Mutating a nanobody against ClpS

The target is the ATP-dependent Clp protease adapter protein ClpS from Streptomyces coelicolor: MEIEKTESAEEVFAVPEPDVPWVTIVHNDPVNLMSYVTYVFQSYFGYSKDKATKLMMDVHHKGRAVVSSGSREEMERDVQAMHGYGLWATLQQDRK

The starting nanobody, numbered sequentially along its chain, is: QVQLVETGGGLVQPGGSLRLSCTASGFTVGKSNLHWVRQAPGKGLEWLSGILPGGGETFYADSVKGRFTISRDNAKNTLYLQMNSLQPDDTAVYFCAKFPSRYDPDPNIYWGQGTQVTVSS

Predicted structure:
């Protein structure tokens, strides 16, 4: 499992590719309830129950999910919001 | 500015009920992401319940589902938590909180000061 410690800092040192979008990734955290994670995705992002549930299931079963994409600044805000909700989240460029 | 004030806590016997209130100022309760969290002595924060803006879909932690009910009164700008069948394990400081949505220009998290609930015989 890739350790998220300074993923955004590492990408800052590796020159960002200007036309590649950034993503916010939420990682599985054994302390957070599945119902809480679903609630956060609906409340913060405004996602439907179906979309929020699918993303939550990816976090739970695949260990992570891309929950949003966009500019670096937008994704930094989303990562900070996820941390404020108590979720484990990281920022990176979507390099496929 | 944004302010949240919890009231309604107190001492109650096992099996009893309490209704907590969270009065908001500086923002509209019906347009905000609001939830209840508690902190038992010596423990971390435990999310209990949330309510979405607009249509008001509600969410509960399994530990309180069926016993606690979140609601709001937009006319009074107040959030409620009805707590039934209280047990000693429910003893905690109860907080209401305003969390940001992605489209809220204010990214800050706001907490009330909390209200003590003690369940003891």
């Amino acid at each position: 499992m890739e350790i998220e410690k300074t993923e955004s800092a590492e990408e800052v040192f590796a020159v960002p590719e200007p036309d590649v979008p950034w993503v916010t990734i939420v990682h599985n955290d054994p302390v957070n309830l599945m119902s809480y994670v679903t609630y956060v995705f609906q409340s913060y992002f405004g996602y439907s129950k179906d979309k929020a549930t699918k993303l939550m299931m990816d976090v739970h079963h695949k260990g992570r999910a891309v929950v949003s994409s966009g500019s670096r600044e937008e994704m930094e805000r989303d990562v900070q919001a996820m941390h404020g909700y108590g979720l484990w989240a990281t920022l990176q460029q979507d390099r496929k | 500015q944004v302010q949240l004030v919890e009231t309604g806590g107190g001492l109650v016997q096992p099996g009893g009920s309490l209704r907590l209130s969270c009065t908001a100022s500086g923002f509209t309760v019906g347009k905000s992401n609001l939830h209840w969290v508690r902190q038992a002595p010596g423990k971390g924060l435990e999310w209990l319940s949330g309510i979405l803006p607009g249509g008001g879909e509600t969410f509960y932690a399994d530990s309180v589902k069926g016993r606690f009910t979140i609601s709001r009164d937009n006319a009074k700008n107040t959030l409620y938590l009805q707590m039934n069948s209280l047990q000693p394990d429910d003893t905690a400081v109860y907080f209401c909180a305003k969390f940001p949505s992605r489209y809220d220009p204010d990214p800050n998290i706001y907490w009330g000061q909390g209200t003590q609930v003690t369940v003891s015989s």

Every structure here is modeled, so read each effect on binding as a prediction rather than a measurement.

Problem: What does P100F+R102F, in the nanobody's CDR3 loop, do to the starting design?

Solution: The mutant is a far poorer predicted binder. Originally, binder P100 and R102 make backbone hydrogen bonds to target Y85 and Y44, respectively, and R102 forms a salt bridge with target D78. With two phenylalanines, the nanobody cannot be placed reliably, and neither mutation can be blamed alone.

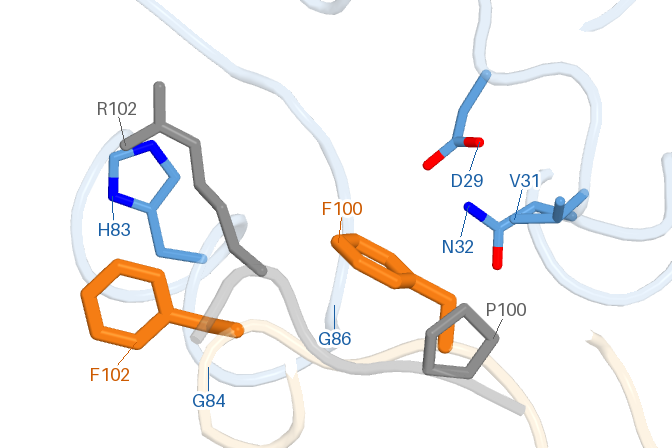
P100F+R102F near target D29, H83 and G84, with the old binder laid onto the new pose, old side chains gray, new ones orange and target residues blue. The close-ups each come from a single predicted structure, whose polar contacts are dashed; some don't hold up in repeat predictions, and the text doesn't count them.

Problem: How does N33Q+G50F+E57S, spanning CDR1 and CDR2, fare?

Solution: It is a poorer predicted binder than the start. Binder Q33 keeps asparagine's hydrogen bond to the target S43 backbone but loses the one to Y85. The new F50 rests against target Y39, Q42 and S43, while binder L52 and F59 lose contacts with those same residues. The added ring may simply displace its neighbors.

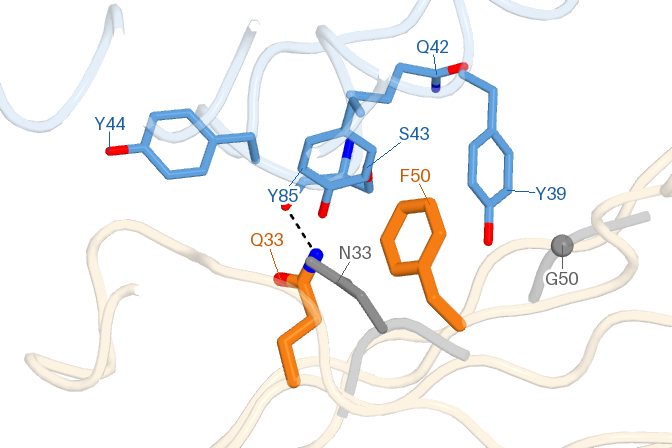
N33Q+G50F beside target Y39, Q42, S43 and Y85.

Problem: What happens when F59M+F99I replaces two aromatic rings?

Solution: Predicted binding is about the same, and the start remains the running best. Binder M59 still touches target Y39 and trades Q42 for T38, while binder I99 keeps target Y85 but lets go of G84. Neither ring appears essential.

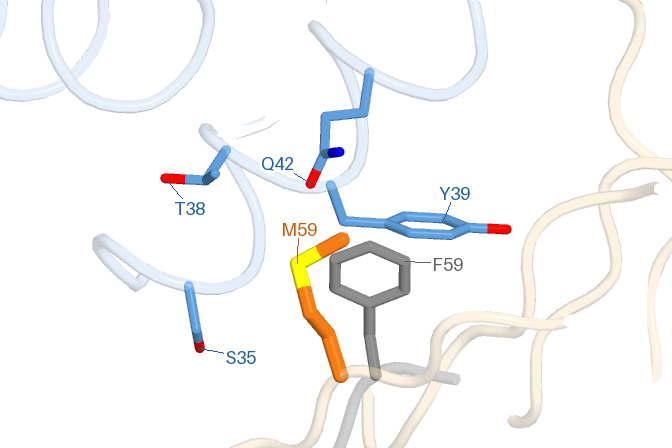
F59M with target T38, Y39 and Q42.

Problem: Does L34M+F99G+S101T change the prediction?

Solution: Hardly: this is a comparable predicted binder, and it is set aside. Glycine gives up the packing of binder F99 against target G84 and Y85, but binder H35 now meets Y85, perhaps compensating. Binder M34 gains a backbone hydrogen bond to target Y39, and T101, like the serine before it, only grazes the target.

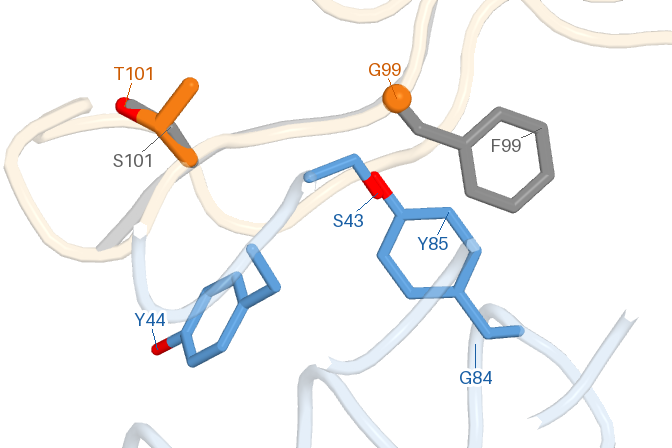
F99G+S101T near target S43, Y44, G84 and Y85.

Problem: What does L34M do alone?

Solution: The mutant is neither a better nor a poorer predicted binder, so the start stays. Leucine and methionine both merely brush target Y39, which suggests this side chain contributes little to the interface.

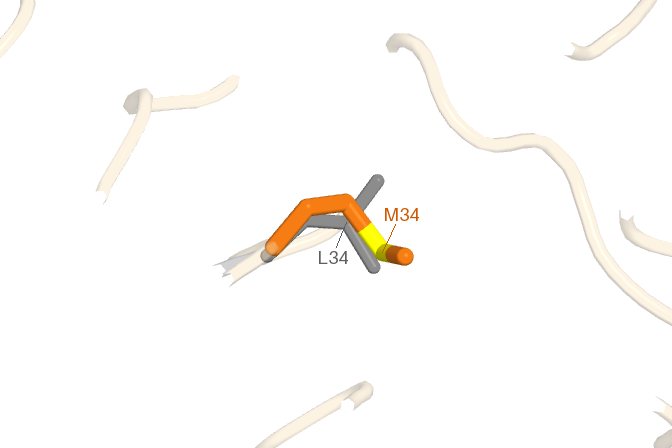
L34M, with no target residue close enough to draw.

Problem: How does F99D+P100L+S101Y, three neighboring CDR3 mutations, compare?

Solution: The result is a poorer predicted binder. Locally, contacts grow: binder D99 hydrogen-bonds to target Y85, and binder L100 and Y101 both reach target Y44. Elsewhere, binder N33 loses its hydrogen bond to the target S43 backbone, and binder W47 and F59 lose some packing. Those losses, or the cost of partly burying aspartate's charge, may outweigh the gains.

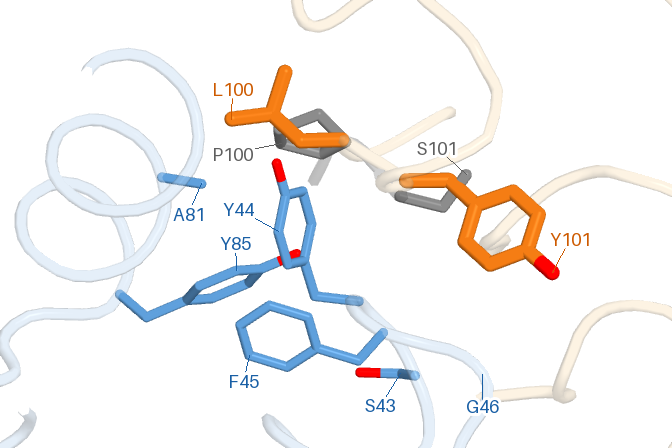
P100L+S101Y beside target Y44, A81 and Y85.

Problem: What comes of P100V+I109H?

Solution: An equivalent predicted binder comes of it, and neither mutation is kept. Binder V100 preserves the backbone hydrogen bond to target Y85 and adds packing against Y44 and A81. Binder H109 adds a hydrogen bond to the target G84 backbone and contact with Y85. The extra contacts do not explain the unchanged outcome.

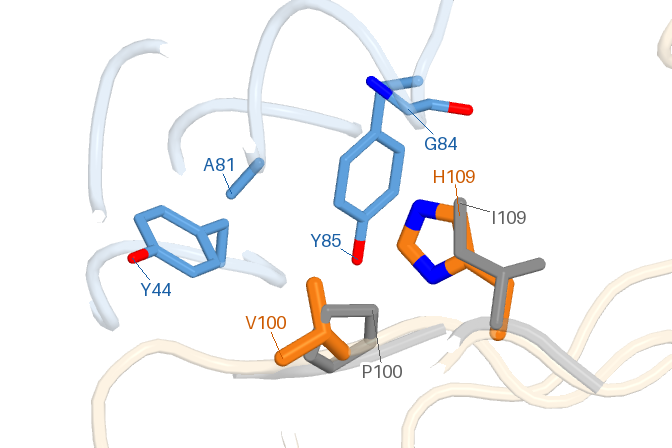
P100V+I109H with target Y44, A81, G84 and Y85.

Problem: How does P100Q fare alone?

Solution: Glutamine makes a poorer predicted binder. Like valine, it reaches target Y44 and A81 and keeps the backbone bond to Y85, but its polar amide gains no hydrogen bond from the target, a plausible penalty. Binder H35 also loses both its hydrogen bond and its packing with target Y39.

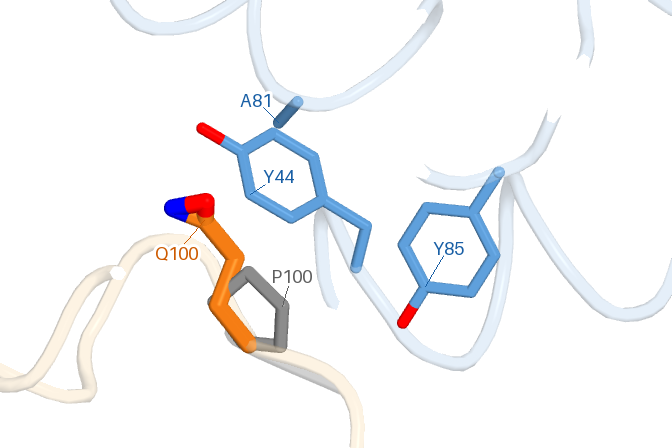
P100Q among target Y44, A81 and Y85.

Problem: What is the effect of S101T+P107L?

Solution: This mutant is a better predicted binder and becomes the running best. Binder P107 has no consistent contact, whereas L107 lies against target R77, Q80 and A81. Leucine probably suits this helical surface because it can cover alanine's methyl group and the carbon stems of the longer side chains. Binder T101 still only skims the target, though this pairing cannot separate the two mutations.

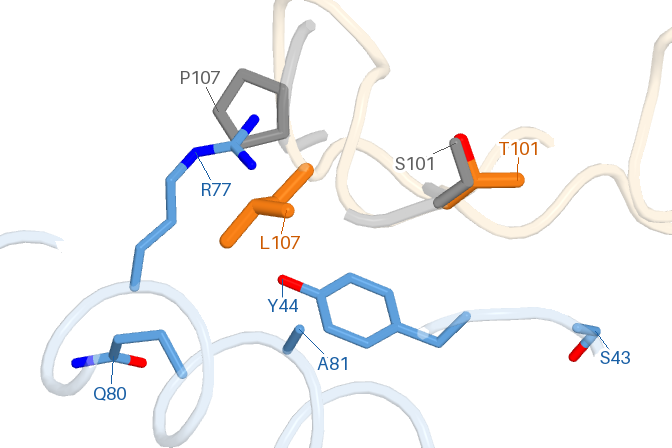
S101T+P107L near target Y44, R77, Q80 and A81.

Problem: On that background, what does N33S+L34M+F99G do?

Solution: It yields a better predicted binder, and all three mutations carry forward. The smaller binder S33 tucks against target Y39 and S43, where asparagine makes hydrogen bonds. Binder M34 retains the backbone bond to target Y39, and binder G99 gives up most contact with target Y85. The contacts offer no clear reason for the gain. L34M and F99G change little in earlier mutants, hinting at serine, but the background differs.

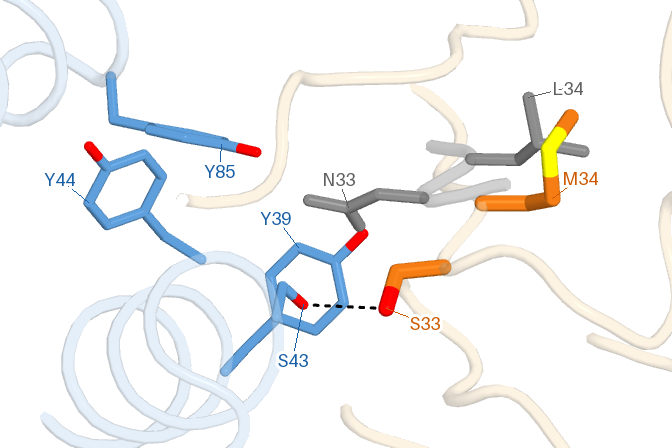
N33S+L34M beside target Y39, S43 and Y85.

Problem: How does I109F compare with the running best?

Solution: Phenylalanine gives a better predicted binder and is kept. In this background, binder I109 scarcely reaches target G84, while F109 settles against both G84 and Y85. Glycine leaves the helix backbone exposed, so a flat ring can plausibly lie there and meet the neighboring tyrosine.

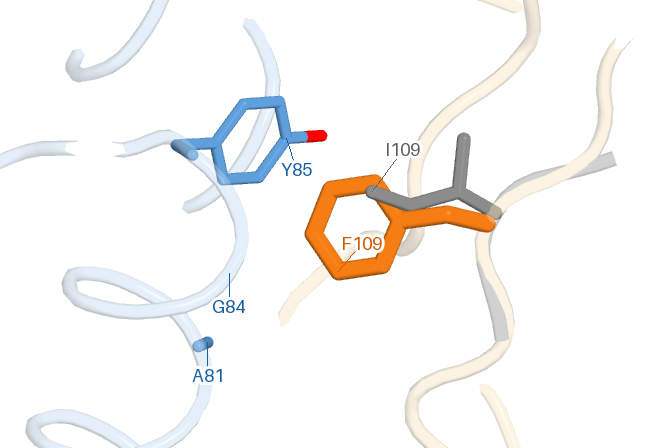
I109F with target A81, G84 and Y85.

Problem: What happens with R102L?

Solution: The mutant is a poorer predicted binder, so arginine stays. Binder L102 preserves the backbone hydrogen bonds to target Y44 and R77 and the packing against Y44 and F45. What disappears is the contact with target D78, including the salt bridge, suggesting that arginine's reach and positive charge matter.

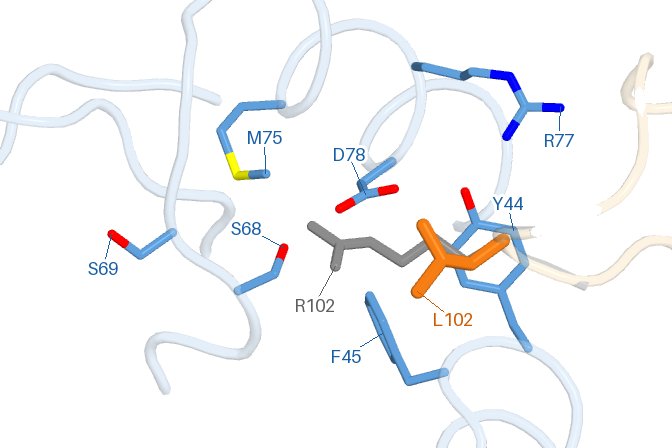
R102L near target Y44, F45, R77 and D78.

Problem: Where does P53A+L107P+F109I leave the design?

Solution: It leaves a far poorer predicted binder. Proline at binder position 107 abandons target R77, Q80 and A81, and isoleucine at 109 keeps target G84 but loses Y85. Binder position 53 has no lasting contact either way, so the two CDR3 reversions are the likelier cause.

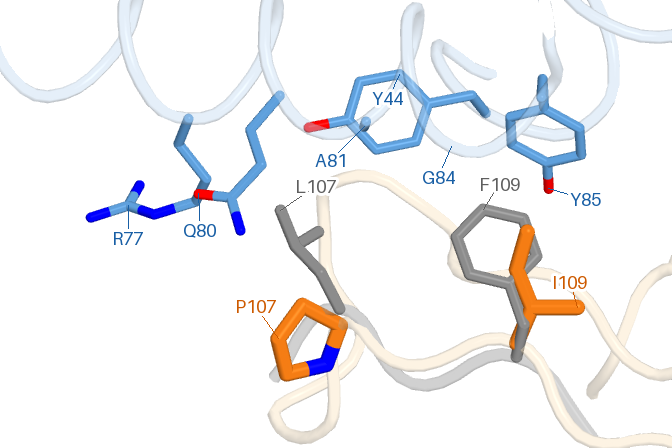
L107P+F109I with target R77, Q80, A81, G84 and Y85.

Problem: What does P100I do?

Solution: Predicted binding holds about level, and proline stays. Binder I100 adds packing against target Y44 and A81 while keeping the backbone hydrogen bond to Y85. As in the valine mutant, a branched hydrophobic side chain seems tolerated without any evident benefit.

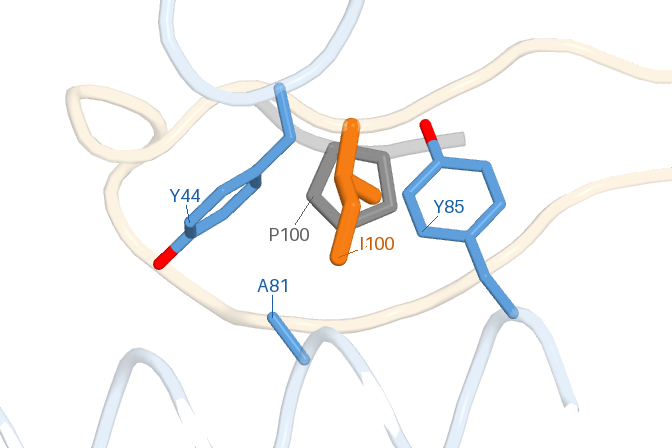
P100I among target Y44, A81 and Y85.

Problem: How does L107P fare by itself?

Solution: The single reversion is a poorer predicted binder and is dropped. Packing against target R77, Q80 and A81 vanishes again. Because binder T101 remains in place, this mutant shows that leucine makes its own contribution to predicted binding.

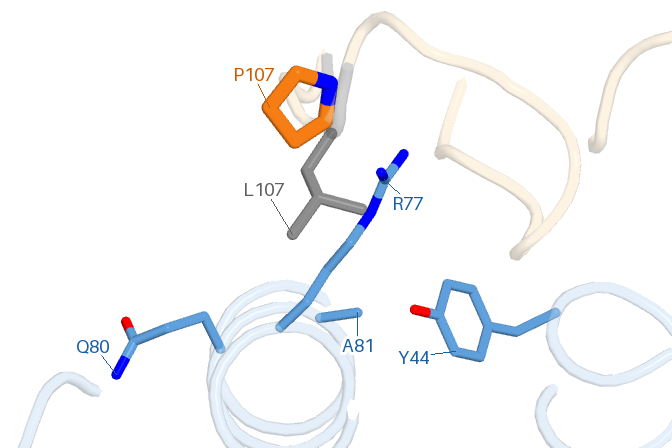
L107P beside target R77, Q80 and A81.

Problem: What follows from M34Y+D106E?

Solution: The mutant is a similar predicted binder, leaving the running best unchanged. Binder position 34 hydrogen-bonds to target Y39 through its backbone, which tyrosine can do too. At binder position 106, either acidic side chain makes only glancing contact with target R77.

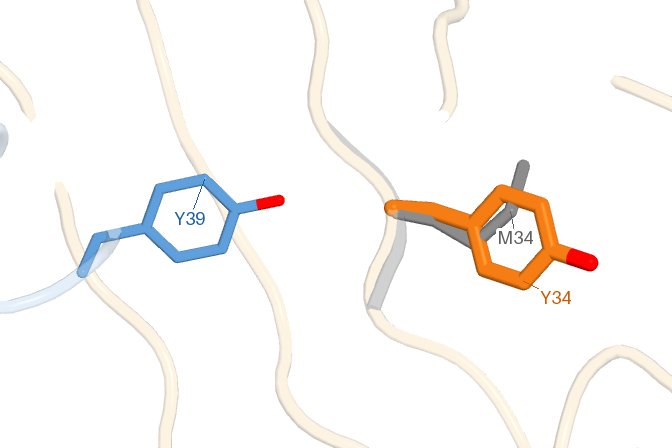
M34Y with target Y39.

The overall best carries N33S+L34M+F99G+S101T+P107L+I109F and is a far better predicted binder than the start, with a confidently modeled interface. Its sequence is: QVQLVETGGGLVQPGGSLRLSCTASGFTVGKSSMHWVRQAPGKGLEWLSGILPGGGETFYADSVKGRFTISRDNAKNTLYLQMNSLQPDDTAVYFCAKGPTRYDPDLNFYWGQGTQVTVSS

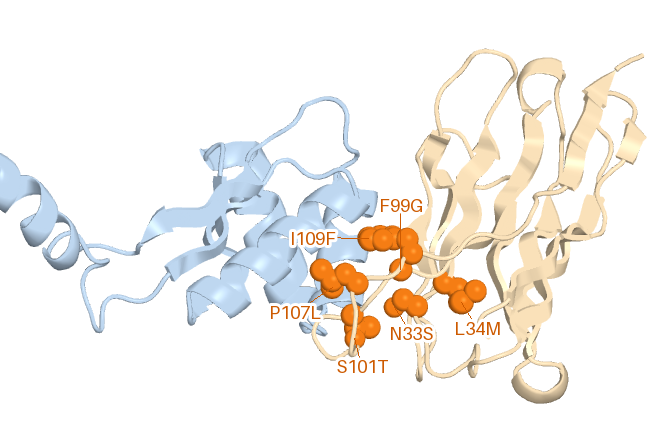
The whole final complex, with the target pale blue, the binder pale orange and side chains that differ from the start as orange spheres.

Against ClpS, the predictions favor a CDR3 that covers the target helix from R77 to Y85. That means leucine at binder position 107 against target R77, Q80 and A81, and phenylalanine at binder position 109 over target G84 and Y85. They also favor arginine at binder position 102, which lies along target Y44 and F45 and pairs with D78. Binder position 100 bonds to target Y85 through its backbone, and proline suffices there.

Around target Y39, the favored design has a small serine at binder position 33, a hydrogen bond from binder H35, and hydrophobic packing from binder W47, L52 and F59. Binder position 34 tolerates several side chains, and 99 needs no ring. The predictions argue against glutamine at 100, leucine at 102 and proline at 107, and less certainly against bulk at 50 or a charge at 99, each tested only in combination. An added contact is not enough by itself, especially when established contacts are lost elsewhere.